The target is a TfoX/Sxy family protein from Luteimonas.

Target sequence: MRTNDNEFLRFVFEQLSALPDLSAADFFGGTGIKAGTAMFAMIMDGTLYFATDEASRQEYVAFGSRRFSYRTKSRLVETKFFEVPAEVLDDRERLAEFAKCAIAVVQATSHARTRGRRKQEG

Starting minibinder: SNHFSKAEALAALKKLFEVAADLLREGKSVSEVRRVLEDIVRKIKNKNLRKVLMEGIDPILDMLVD

Folding the sequences together gives this model.
Amino acid sequence: MRTNDNEFLRFVFEQLSALPDLSAADFFGGTGIKAGTAMFAMIMDGTLYFATDEASRQEYVAFGSRRFSYRTKSRLVETKFFEVPAEVLDDRERLAEFAKCAIAVVQATSHARTRGRRKQEG
Amino acid sequence: SNHFSKAEALAALKKLFEVAADLLREGKSVSEVRRVLEDIVRKIKNKNLRKVLMEGIDPILDMLVD
């Protein structure tokens, strides 16, 4: 993680201070942010992204947020993560609402994908 | 216990991401994709790199599955 990303990560965690059980770990040369075991956010190249579903994505698009996409050797792979709008990032109450929605998105998806394994381990 | 570079970790994560995306596009289940990724990572001799990549599997799947 670069020095600027470290300072930005600290800022993001301050802005999310109302949410419990947050942690961070290195991921793809940036930082993944989890609530419990669910990665609902990531910081890549100084930009904060939240997970979306079809419904929540529309508001991000309306703000003009870009989708995080990952270039592989032969194609661009689109993800469900979208840039958090700057005005949302600066407003702790709005950021918390966007984050709670992102957490709900990844919890629903993660639970469905790994339901048998998680129940067995949980 | 062996060190690994940031570039080495990124290259390995990119390969896992590509494999996962390809398998999902082929219609493989998330469980099958996870198993394949875990098998790839288990063969990595560097213990610290293996740990980072193993922890990366669920985030990769979370990024790709809608």

All structures and binding effects described here were predicted by computation, not measured.

## Trial 1: R34H+I60N

The binder's R34 lay against the like-charged target R117, and its I60 against target F27. The double mutant was predicted to bind worse, with no reliable pose. Losing hydrophobic cover on F27 may have been responsible, though the mutations were not separated.

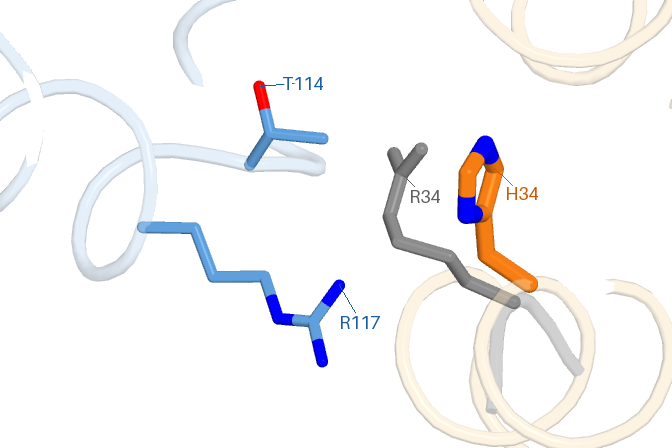
R34H overlaid on the earlier pose, with the old side chain gray, the new one orange, and target T114 and R117 blue. In every panel, a dashed line is a polar contact in that particular model; some don't hold up in repeat predictions, and the text doesn't count them.

## Trial 2: M63E

M63, on binder helix 3, sat among target F27, M39, M42, F68, T79 and F81, its backbone hydrogen-bonded to that of K80. Computed binding went down sharply, and the binder could not be placed with confidence. This largely hydrophobic pocket probably could not accommodate a buried charge.

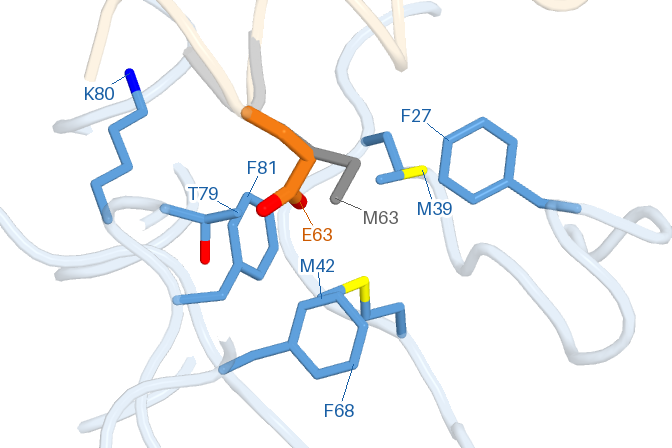
M63E overlaid on the earlier pose, among target F27, M39, M42, F68 and F81.

## Trial 3: G56W+I60K

Both helix 3 residues faced target F27, G56 only grazing it. The modelled interface deteriorated badly, leaving no dependable pose. Tryptophan may have crowded the site, or lysine may have suited the ring poorly.

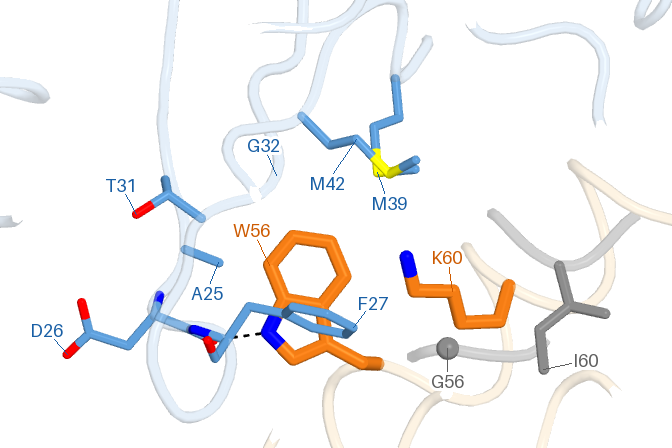
G56W+I60K near target D26, F27, M39 and M42.

## Trial 4: A9Q

A9, on binder helix 1, had no consistent contact with the target. Glutamine was predicted to bind far better, and this variant became the parent sequence. Q9 itself only brushed target D26, but binder K6 gained a salt bridge to D26, L13 reached target F27, and F17 reached target T79. The benefit therefore seemed indirect, perhaps from a better-seated helix.

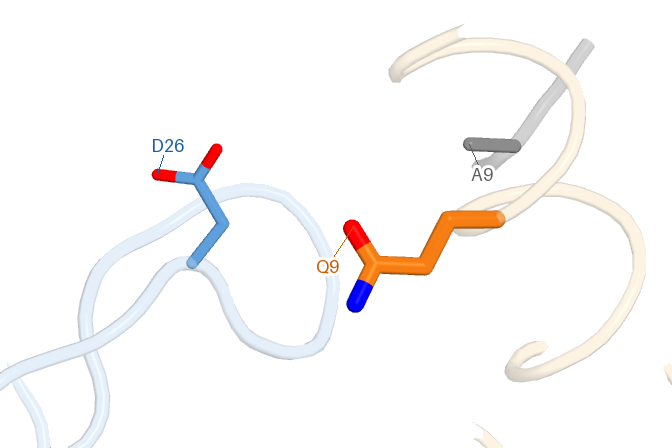
A9Q beside target D26.

## Trial 5: E18G+A21L+S29F

On helix 1, E18 rested on target T72 and A21 on target V77, while the binder's loop residue S29 had no regular partner. The mutations were predicted to destabilize the complex greatly, and no clear pose emerged. Glycine may have loosened the helix, or leucine overfilled the space beside V77.

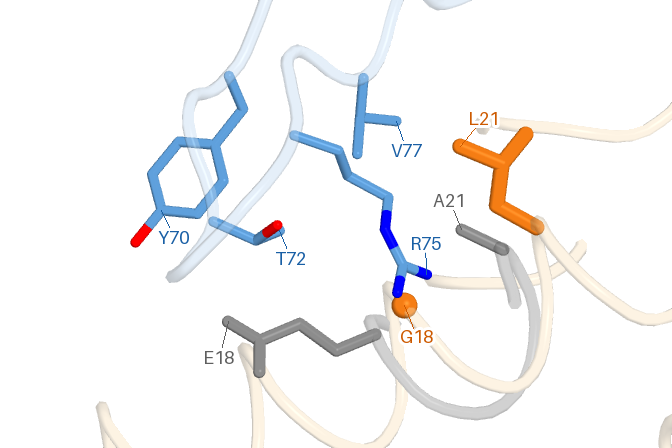
E18G+A21L with target Y70, T72, R75 and V77.

## Trial 6: F17K

F17, midway along helix 1, nestled among target F28, Y70, V77 and T79. Lysine was predicted to bind far worse, with no trustworthy placement. This partly aromatic patch likely favored a broad nonpolar ring over a flexible, charged chain.

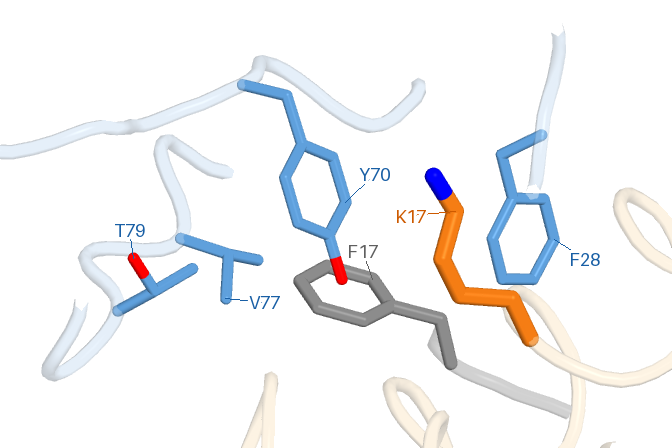
F17K among target F28, Y70, V77 and T79.

## Trial 7: E18A+D22Q+R25K

Binder E18 touched target T72, while binder D22 formed a salt bridge with target R75 and binder R25 lay against that same arginine. Computed binding was essentially unchanged, so the parent sequence stayed. A18 still touched T72, now joined by binder F17, and K25 remained beside R75. Q22 lost the salt bridge, which appeared dispensable in this combination.

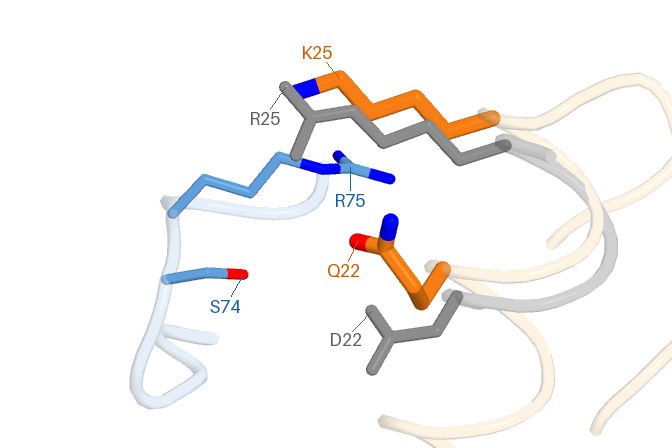
D22Q+R25K near target S74 and R75.

## Trial 8: R34E+D62N

R34, on helix 2, now sat near the like-charged target R113. D62, on helix 3, made a salt bridge with R113 and a backbone hydrogen bond to target K80. The modelled interface improved, and both mutations were kept.

Binder E34 and E38 formed salt bridges with target R117. N62 touched target V106 and hydrogen-bonded to R113, while binder D58 gained a hydrogen bond to target S110. Replacing repulsion with attraction plausibly helped, though either mutation could have supplied the gain.

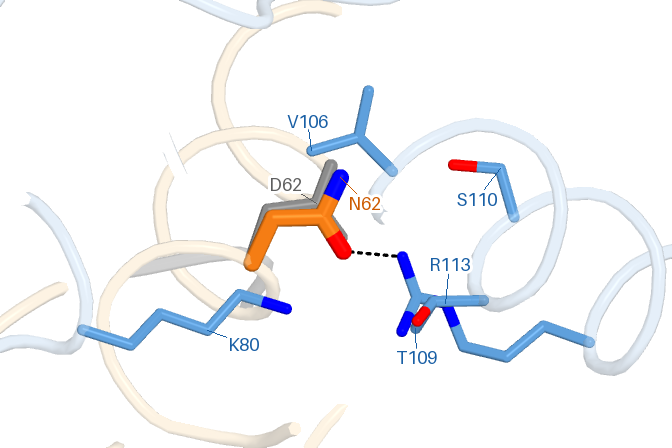
D62N with target K80, V106, S110 and R113.

## Trial 9: E34D+L64K+D66E

E34 paired with target R117, L64 skimmed target V77, and the binder's terminal D66 paired with target R57. Computed binding went down steeply, without a credible pose. Changing the acids' lengths may have strained their salt bridges, or lysine may have been unwelcome beside valine.

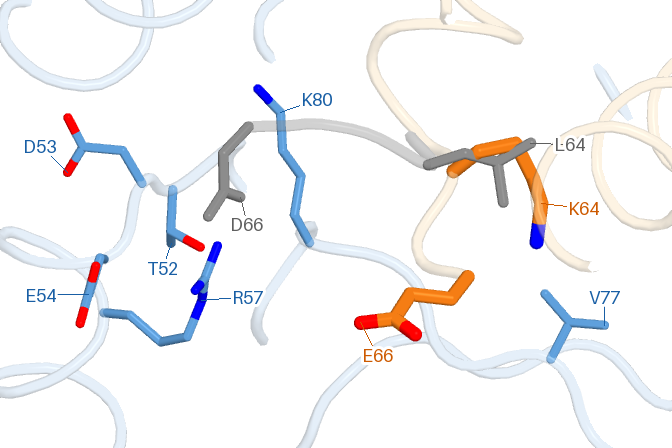
L64K+D66E overlaid on the earlier pose, near target R57, V77 and K80.

## Trial 10: F17R+E38K+L61M

F17 occupied the patch around target F28, E38 paired with target R117, and L61 leaned on target R113. The variant was predicted to bind much worse. R17 kept target F28 and Y70 but lost V77 and T79, and neither K38 nor M61 held a lasting contact. Given F17K, the charge at position 17 was the leading suspect.

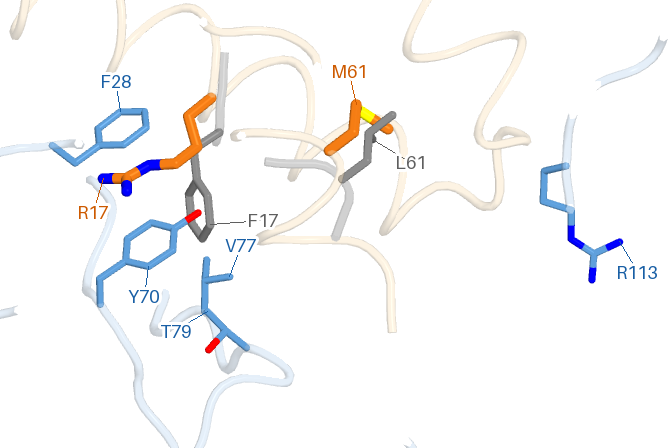
F17R+L61M with target F28, Y70, V77, T79 and R113.

## Trial 11: Q9M+N62F

Q9 grazed target D26, while N62 touched target V106 and hydrogen-bonded to R113. The modelled interface deteriorated severely. M9 still grazed D26, and F62 spread across target A51, F81, V105, V106 and T109. That added packing may not have offset losing the R113 hydrogen bond and contacts elsewhere, including binder F17 with target T79.

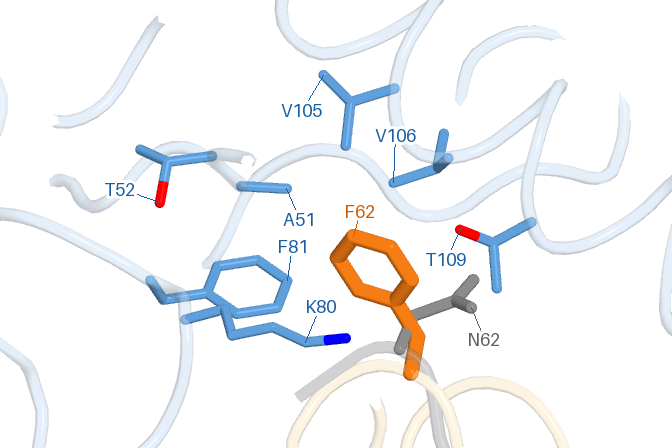
N62F among target A51, F81, V105, V106 and T109.

## Trial 12: L10E+E34K+N62R

L10, on helix 1, covered target F28 and G29, E34 paired with target R117, and N62 engaged target V106 and R113. The mutations were predicted to stabilize the complex, and all three entered the parent sequence.

R62 lay along target A51, F81, V106 and T109, hydrogen-bonding to T109 and the T52 backbone. E10 kept only G29, binder K14 reached F28, and K34 just brushed R113. The salt bridges to target R117 and D26 disappeared. Arginine's long stem and polar tip may have outweighed those losses, though its effect was not isolated.

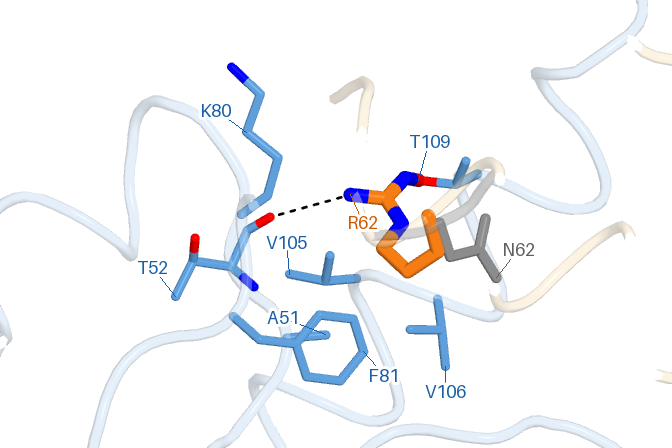
N62R among target A51, T52, F81, V106 and T109.

## Trial 13: Q9M+E10Q+P59I

Q9 now hydrogen-bonded to the backbone of target D26, E10 touched target G29, and P59, on helix 3, rested on target F27 and M39. Computed binding went far down. I59 kept proline's partners and Q10 hydrogen-bonded to target Y70 and the F28 backbone, but M9 merely grazed F28. Binder F17 lost target F28, V77 and T79, suggesting that helix 1 had shifted.

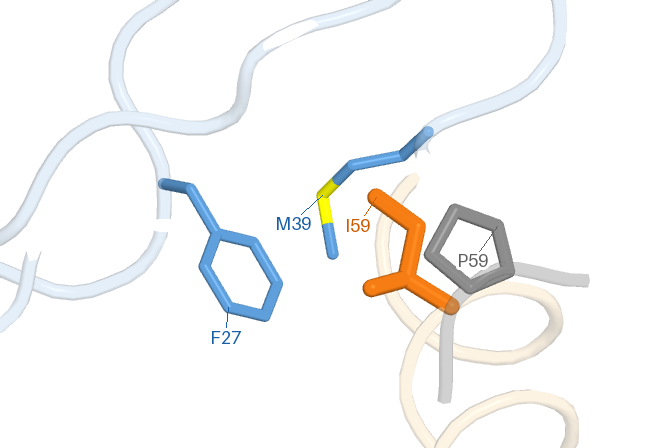
P59I against target F27 and M39.

## Trial 14: F17M+R62Y

F17 contacted target F28, Y70, V77 and T79, while R62 hydrogen-bonded to target T52 and T109. The pair was predicted to destabilize the complex substantially. M17 retained only F28 and V77, and Y62 engaged target M39, K80, V106 and S110. Thinner packing at 17 and the loss of arginine's hydrogen bonds could both have contributed.

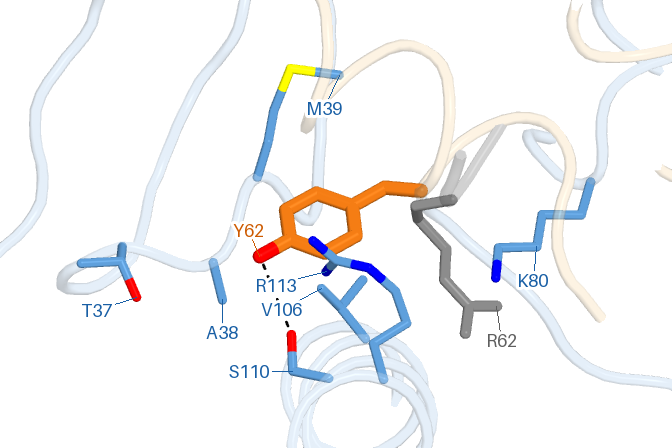
R62Y with target M39, K80, V106 and S110.

## Trial 15: L13D+R62N+M63L

L13, on helix 1, covered target F27 and F28, R62 reached target T52 and T109, and M63 filled the hydrophobic pocket. Predicted binding held about level, and the parent sequence was retained. D13 touched F28 and hydrogen-bonded to its backbone, N62 returned to target V106 and R113, and L63 kept every pocket partner except F68. The new hydrogen bonds may have balanced the lost packing.

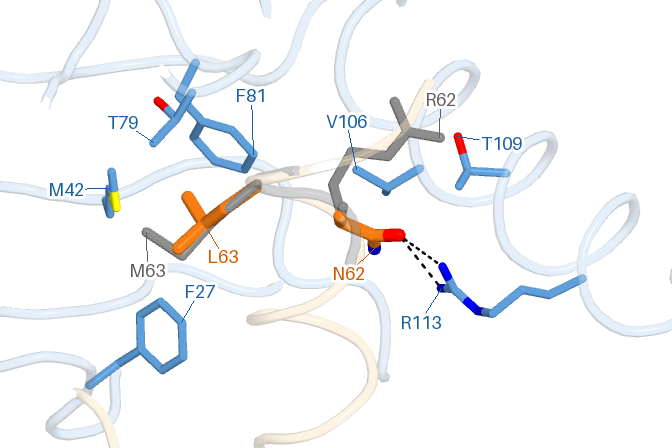
R62N+M63L with target F27, M42, F81, V106 and R113.

## Trial 16: K6A+V30D+M63H

K6 touched target D26, V30 on helix 2 skimmed target R113, and M63 sat among target F27, M42, F81 and their neighbors. The variant was predicted to bind far worse, and its pose was uncertain. As with M63E, a polar side chain in the pocket was a likely cause, although the other mutations may have contributed.

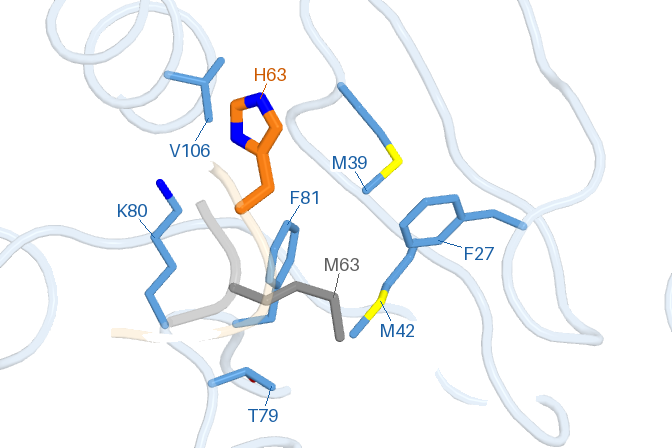
M63H among target F27, M39, M42, T79 and F81.

## The resulting design

The best design came from trial 12. It carried A9Q+L10E+R34K+D62R relative to the start and was predicted to bind far better, with a confidently modelled interface.

Final sequence: SNHFSKAEQEAALKKLFEVAADLLREGKSVSEVKRVLEDIVRKIKNKNLRKVLMEGIDPILRMLVD

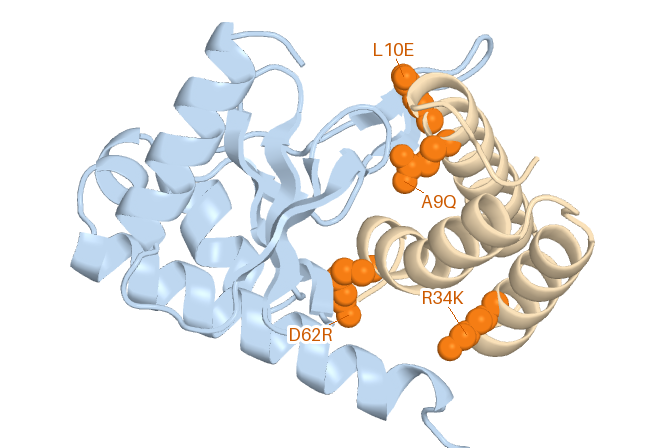
The final complex, with the target pale blue, the binder pale orange, and side chains that differ from the start as orange spheres.

The predictions favored two hydrophobic anchors on the binder: phenylalanine at 17 against target F28, Y70, V77 and T79, and methionine at 63 in the pocket lined by target F27, M42, F68 and F81. Leucine at 63 was tolerated in one combination. Binder L13, P59 and I60 added nonpolar cover over target F27.

Around these anchors, the models favored polar side chains able to reach the target backbone: glutamine at 9, the only gain traced to a single mutation, and arginine at 62, where asparagine also served. Salt bridges to target R75 and R117 appeared negotiable.

The clearest thing to avoid was a charge at either anchor. Variants with polar residues at 60, aromatics at 62 or methionine at 9 were also predicted to bind worse, though always alongside other mutations.